Interviewer: The target is the bacterial large ribosomal subunit protein uL29.

Target sequence: MPHAKARAMREMTVDEIQARLAELREELFNLRFRNAMKQLDNPLKIRESRREMARLLTVLEEKAKAAKA

Starting minibinder: ENPKLIVKALSKYLTFLEETRGEYSYAESAEIFKRMAKTQPPDGAEAALYTAKLAQKMADEGPEEYIKEAQELVKNAPNMSDEERLAAAKEVVN

A model of the two together, with the target as the first chain:
Amino acid sequence: MPHAKARAMREMTVDEIQARLAELREELFNLRFRNAMKQLDNPLKIRESRREMARLLTVLEEKAKAAKA
Amino acid sequence: ENPKLIVKALSKYLTFLEETRGEYSYAESAEIFKRMAKTQPPDGAEAALYTAKLAQKMADEGPEEYIKEAQELVKNAPNMSDEERLAAAKEVVN
């Protein structure tokens, strides 16, 4: 399903991608801060959030290139 | 109400600053801590608000002296009463 999510991300607008990136950025802040308190959090969620951000940044780059072309 | 938790949160914020190396601005951090406080139980909410105040002070006035004051608080806290911890935390963030 992550691969199907990447295709769905390409149908998002630039504004929607940026809003999702802001959400993930704050989620990573919260996860990292809670992890520093040595309260177990889910390291899988940190990896998932980083992977989702990477996919969204790739799609954003593709849209920027397409707009220039 | 929970001075040990407040000091612990300030200590963790100092560690977080080292780990993230400026990835989040102080103003951004202050806003995120304020939102975090809204989802916490009362003691955790209070502690998050202290980290928000510290971050806001650093955003407004520059970080150097506030980081030093927070570091001194954390260093000295094991030798303080809870009343002293709370008073010192208020001095750092207010």

Designer: All structures and binding effects here are predicted by computation, not measured.

Interviewer: The first variant is E23Q+Y24E, in a binder loop. E23 forms a salt bridge with target R32 and a backbone hydrogen bond to target R25. Y24 lies against target R25 and F29 and hydrogen-bonds to their backbone. What happens?

Designer: Predicted affinity falls, and the binder cannot be placed reliably. Losing both a charge pair and an aromatic ring probably costs it, though their effects cannot be separated.

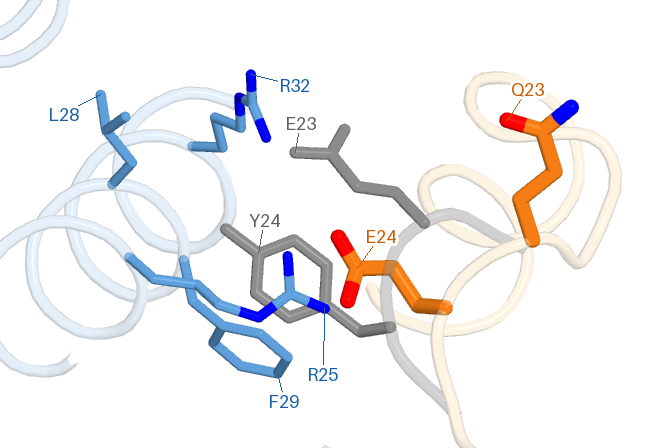
E23Q+Y24E is overlaid on the earlier pose near target R25, F29 and R32, with old side chains gray, new ones orange and target residues blue. These views use one predicted model apiece and draw its polar contacts as dashes; the discussion ignores those that don't recur across predictions.

Interviewer: What about A9W+Y24L? A9, in binder helix 1, only grazes target F33, while Y24 spans target R25 and F29.

Designer: This ranks far worse, with no dependable pose. Leucine cannot supply tyrosine's side-chain hydrogen bonds, though the bulky tryptophan may also contribute.

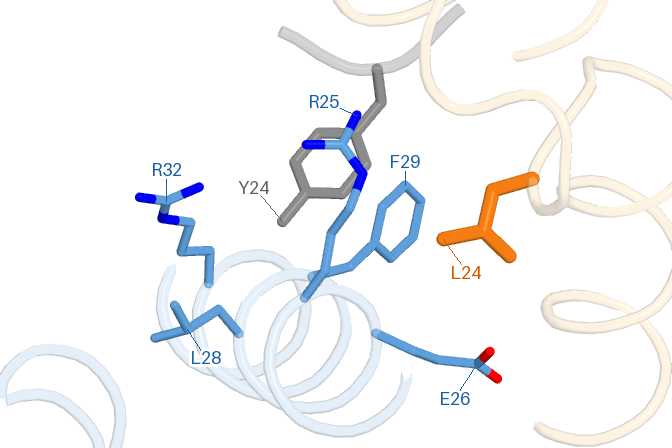
Y24L is overlaid on the earlier pose near target R25 and F29.

Interviewer: E23M+F33Y replaces the partner of target R32 along with the binder's own F33, which sits in helix 2 against target F29 and F33.

Designer: The calculation disfavors it, and the binding position is uncertain. Methionine cannot form the salt bridge, and tyrosine brings a hydroxyl to a nonpolar contact. Either could matter.

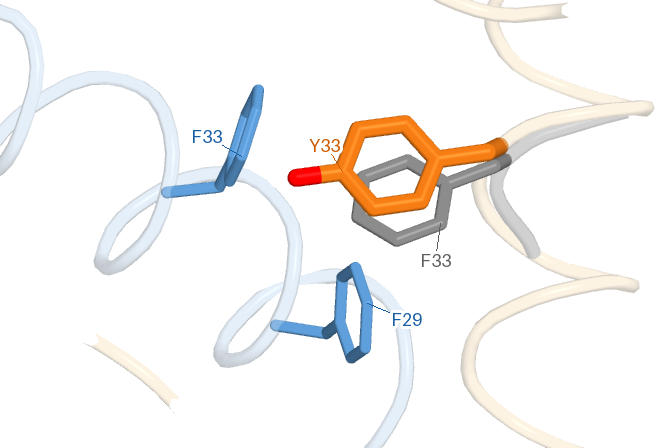
Binder F33Y is overlaid on the earlier pose near target F29 and F33.

Interviewer: And Y24R alone, replacing the ring that rests on target R25 and F29?

Designer: Predicted affinity decreases, and no convincing complex emerges. This isolates position 24. A flexible, positive side chain is probably a poor substitute for a ring beside the target's positive R25.

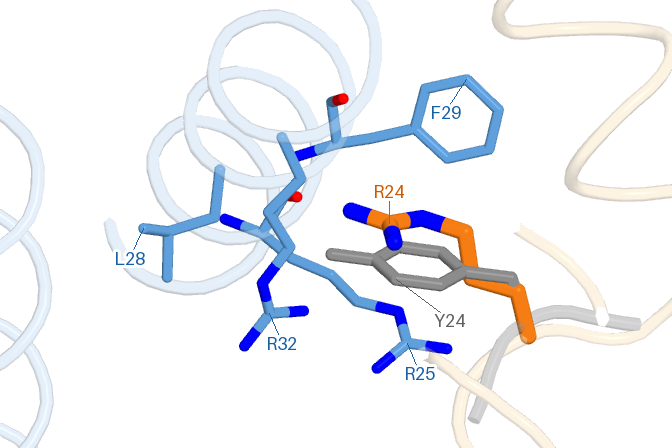
Y24R is overlaid on the earlier pose near target R25, F29 and R32.

Interviewer: In binder helix 1, K12 lies across target F33, A36 and M37. How does K12M fare?

Designer: It is much less likely to bind, by the model. Methionine looks reasonable for such a nonpolar patch, and without a trustworthy pose the contacts offer no explanation.

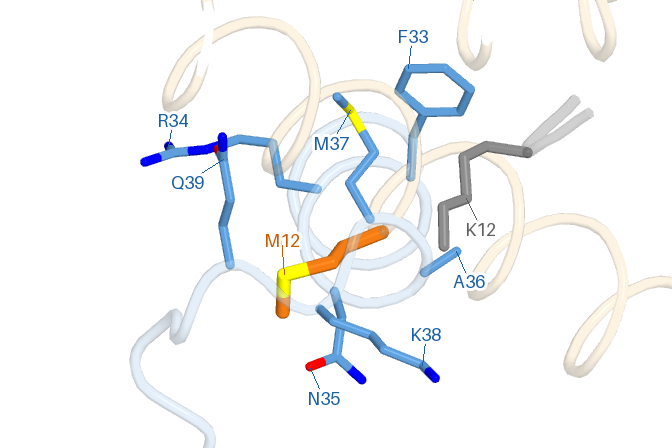
K12M is overlaid on the earlier pose near target F33, A36 and M37.

Interviewer: F16W+F33M changes two binder rings. F16, in helix 1, meets target F29, R32 and F33, and binder F33 touches the same two phenylalanines.

Designer: The pair ranks worse, leaving the pose unresolved. Enlarging one ring and removing the other may spoil the fit of this aromatic cluster.

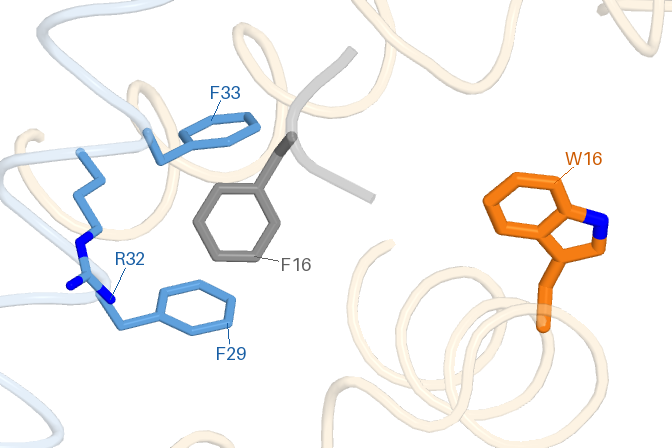
F16W is overlaid on the earlier pose near target F29, R32 and F33.

Interviewer: What of K12L+F16V? Together, the old residues cover target F29, R32, F33, A36 and M37.

Designer: Predicted affinity falls, with no reliable placement. Valine probably cannot cover what phenylalanine does, but the leucine may share responsibility.

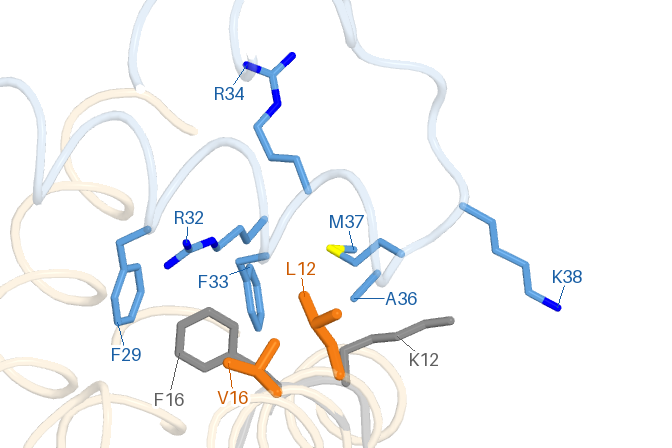
K12L+F16V is overlaid on the earlier pose near target F29, F33 and M37.

Interviewer: L49E is in binder helix 3, where the leucine has no consistent contact with the target.

Designer: Predicted affinity rises, and this becomes the working design. The glutamate makes no lasting contact either. Elsewhere, binder L5 and A9 now touch target M37 and binder K8 hydrogen-bonds to its backbone, while binder F16 loses target F33. The effect seems indirect, perhaps a shift in how helix 1 sits.

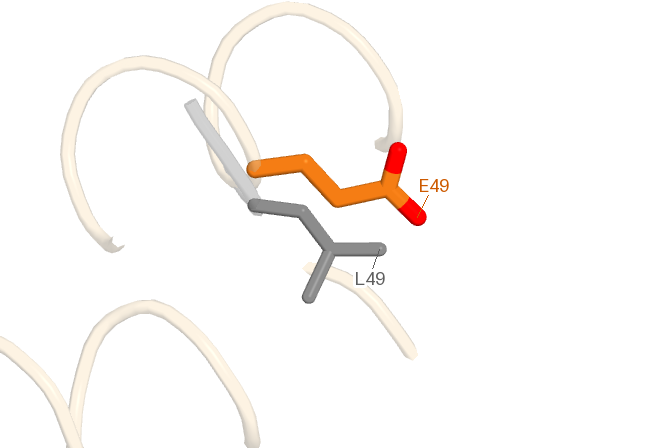
L49E is shown with no target residue close enough to draw.

Interviewer: On that background, what does A9T+I32R do? Binder A9 touches target M37, and I32, in helix 2, rests against target E26 and F29.

Designer: It ranks far worse. The threonine only skims the target, and binder K8 and K12 lose target M37. The arginine keeps contact with target F29 and pairs with E26, but also approaches the target's positive R25. That repulsion and the lost contacts may outweigh the gains, which include a salt bridge from binder E23 to target R25.

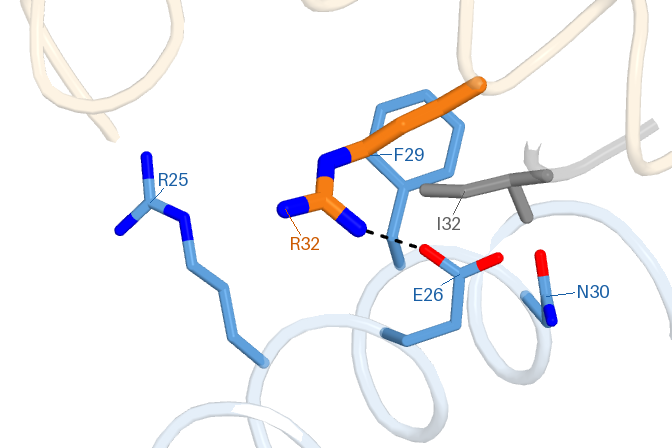
I32R is shown with target R25, E26 and F29.

Interviewer: Binder K8 leans on target M37 and hydrogen-bonds to its backbone. What about K8W?

Designer: Predicted affinity decreases sharply. Tryptophan still touches target M37, but the hydrogen bond disappears, as does binder A9's contact there. The large ring may keep helix 1 from settling closely.

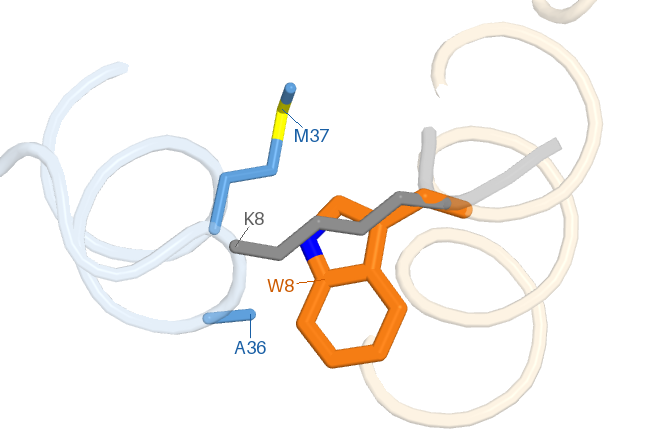
K8W is shown beside target A36 and M37.

Interviewer: Y24W+F33W enlarges two binder rings, the first touching target R25 and F29, the second target F29 and F33.

Designer: The calculation strongly disfavors it and gives no dependable pose. There may be too little room around target F29 for two tryptophans.

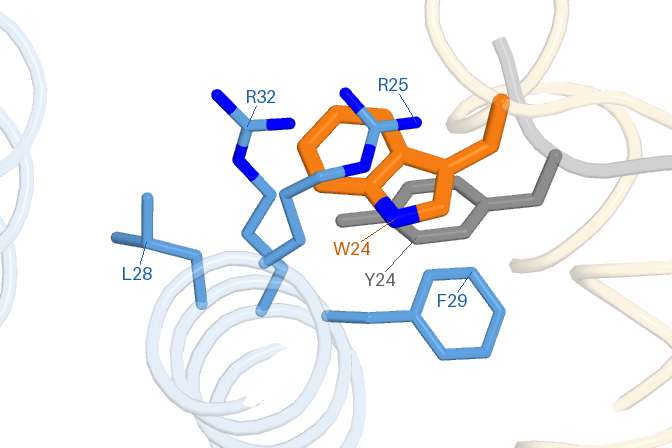
Y24W is shown with target R25, F29 and R32.

Interviewer: And binder F33Y by itself, at that contact with target F29 and F33?

Designer: Predicted affinity falls steeply, and the placement is uncertain. One hydroxyl is the only difference, so in this background it may be buried without a hydrogen-bond partner.

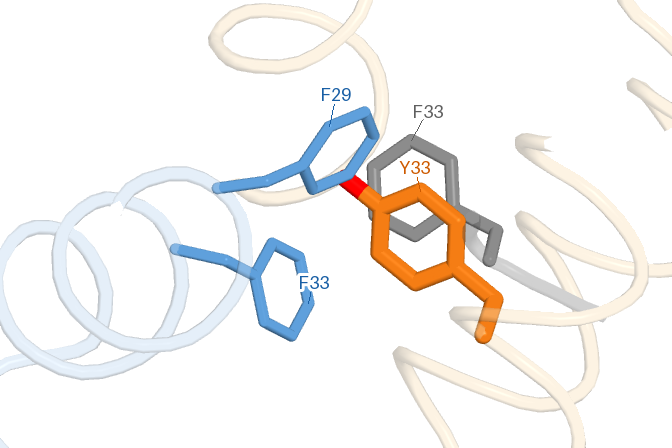
Binder F33Y is shown with target F29 and F33.

Interviewer: Next is A9Y+Y66V. Binder A9 touches target M37, while Y66, in helix 4, has no regular target contact.

Designer: This is more likely to bind, by the model, and both changes join L49E in the working design. Y9 reaches target F33 as well as M37, while V66 stays off the interface. Some contacts go, including binder K8's hydrogen bond. The ring's broader coverage plausibly helps, but Y66V could contribute too.

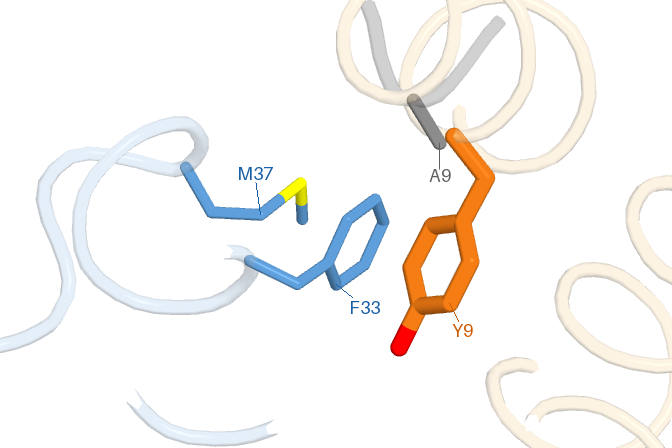
A9Y is shown with target F33 and M37.

Interviewer: How about K12V+F33Y? Binder K12 still covers target F33, A36 and M37, and binder F33 meets target F29 and F33.

Designer: Predicted affinity is essentially unchanged, so the working design stays. Valine keeps target F33 and M37, and tyrosine keeps both rings. The hydroxyl's cost apparently depends on context: either valine offsets it or the newer background accommodates it.

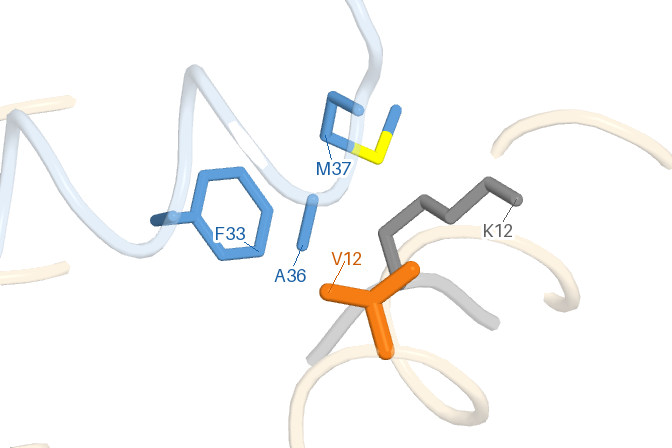
K12V is shown with target F33, A36 and M37.

Interviewer: Y9R+M36S replaces the binder ring on target F33 and M37, plus a helix 2 methionine touching target F33.

Designer: It ranks about the same and is not carried forward. The arginine has no stable contact, but the serine hydrogen-bonds to target N30, and binder Y13 picks up target F33 and M37. Those gains may balance the losses, which include binder Y24's hydrogen bond to target F29.

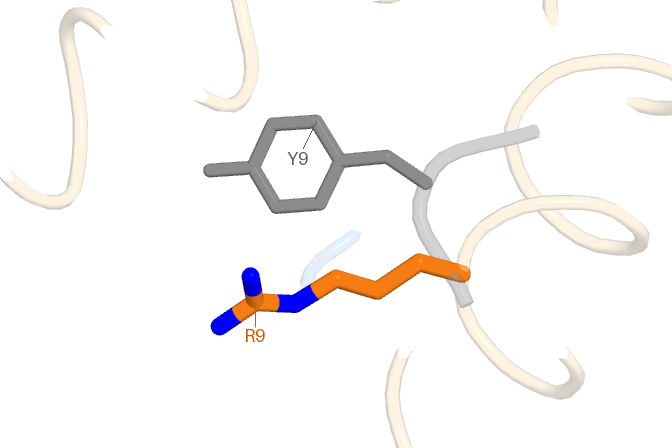
Y9R is shown with the old binder overlaid on the new pose and no target residue in range.

Interviewer: What about Y9I+F16Y? Binder Y9 covers target F33 and M37, and F16 sits against target F29, R32 and F33.

Designer: Predicted affinity decreases greatly. Isoleucine fails to hold the target, and binder K8 and K12 each lose a contact. Y16 keeps the old packing and hydrogen-bonds to the backbone of target F29, while binder Y24 loses its bond there. The tyrosines may compete, so the new bond need not be a net gain.

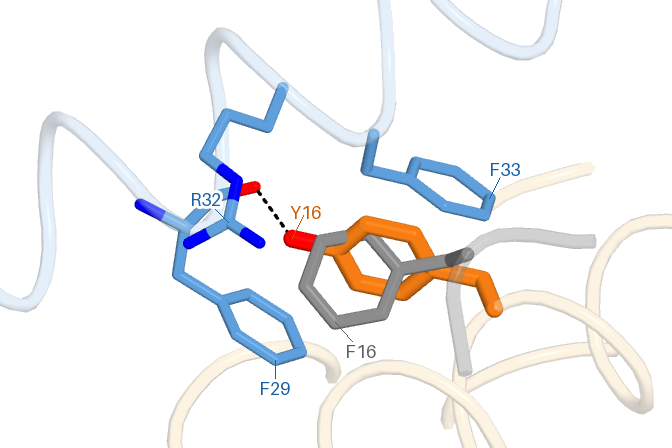
F16Y is shown with target F29, R32 and F33.

Interviewer: Y9F+I32N changes that same ring on target F33 and M37, and the isoleucine on target E26 and F29.

Designer: It ranks far worse. Both new residues keep their partners, and only binder F16's contact with target R32 is lost, so the contacts explain little. Polar asparagine may suit target F29 poorly, though the missing hydroxyl could also matter.

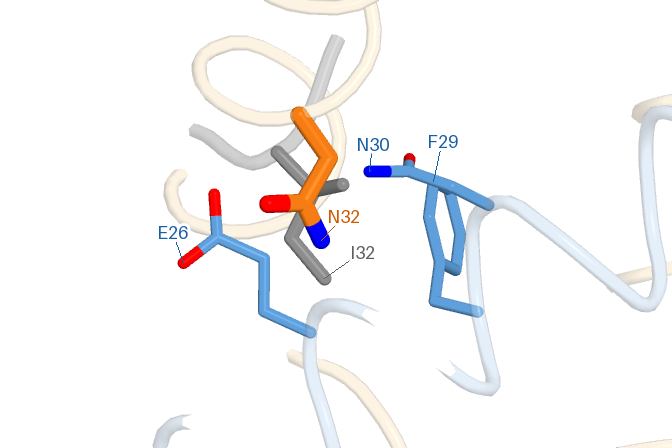
I32N is shown with target E26, F29 and N30.

Interviewer: And E1S+K12G? E1, at the binder's tip, has no persistent target contact, while K12 lies over target F33, A36 and M37.

Designer: Predicted affinity increases, and both changes enter the working design. The serine stays off the interface, glycine just brushes the lysine's former partners, and binder T15 now meets target A36. Removing the side chain may let helix 1 settle closer, although E1S cannot be ruled out.

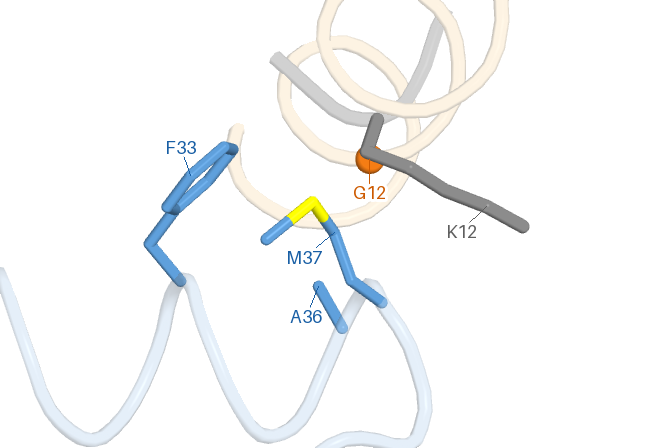
K12G is shown with target F33, A36 and M37.

Interviewer: G12Y+R35I replaces that lightly touching glycine and binder R35, which forms a salt bridge from helix 2 to target E26.

Designer: The model makes it far less likely to bind, with no credible pose. Tyrosine may crowd the target, and isoleucine cannot keep the charge pair. Their shares are unknown.

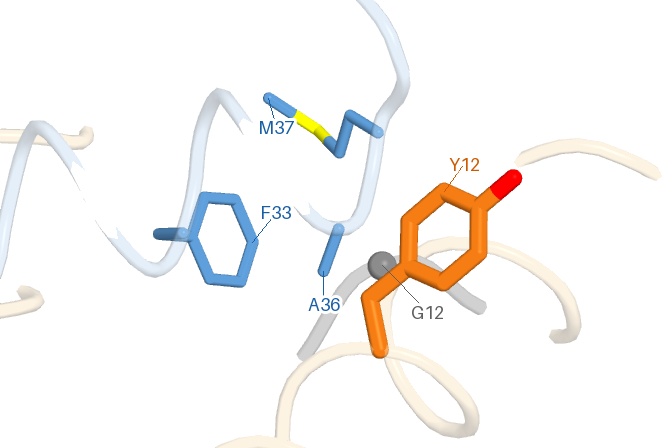
G12Y is shown with target F33, A36 and M37.

Interviewer: Which design ranks best overall?

Designer: The one carrying E1S+A9Y+K12G+L49E+Y66V. It ranks far better than the start, and its interface is predicted with confidence.

Its sequence is: SNPKLIVKYLSGYLTFLEETRGEYSYAESAEIFKRMAKTQPPDGAEAAEYTAKLAQKMADEGPEEVIKEAQELVKNAPNMSDEERLAAAKEVVN

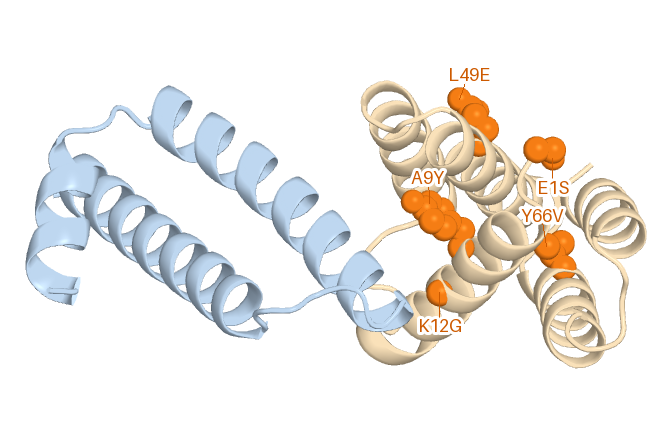
The whole final complex shows the target in pale blue, the binder in pale orange and side chains that differ from the start as orange spheres.

Interviewer: What does this target want from a binder?

Designer: The predictions favor a close, largely aromatic fit around target F29 and F33, built from binder F16 and F33, nonpolar I32, and Y24, which both packs and hydrogen-bonds to the target's backbone. Around that core, they favor keeping complementary charges: binder E23, E28 and R35 face target R32, R25 and E26 respectively, though no variant isolates these pairs.

Near target A36 and M37, the favored binder has slender K8, aromatic Y9 and glycine at 12, with the evidence for the latter two coming from paired changes. Away from the interface, glutamate at binder position 49 is favored over leucine.

The calculations disfavor replacing binder Y24, or placing tryptophan at 8 or methionine at 12. Variants with enlarged core rings or a polar residue at 32 generally rank worse, and tyrosine at binder position 33 is tolerated in only one combination. An added hydrogen bond or salt bridge does not ensure higher predicted affinity when existing contacts are lost alongside it.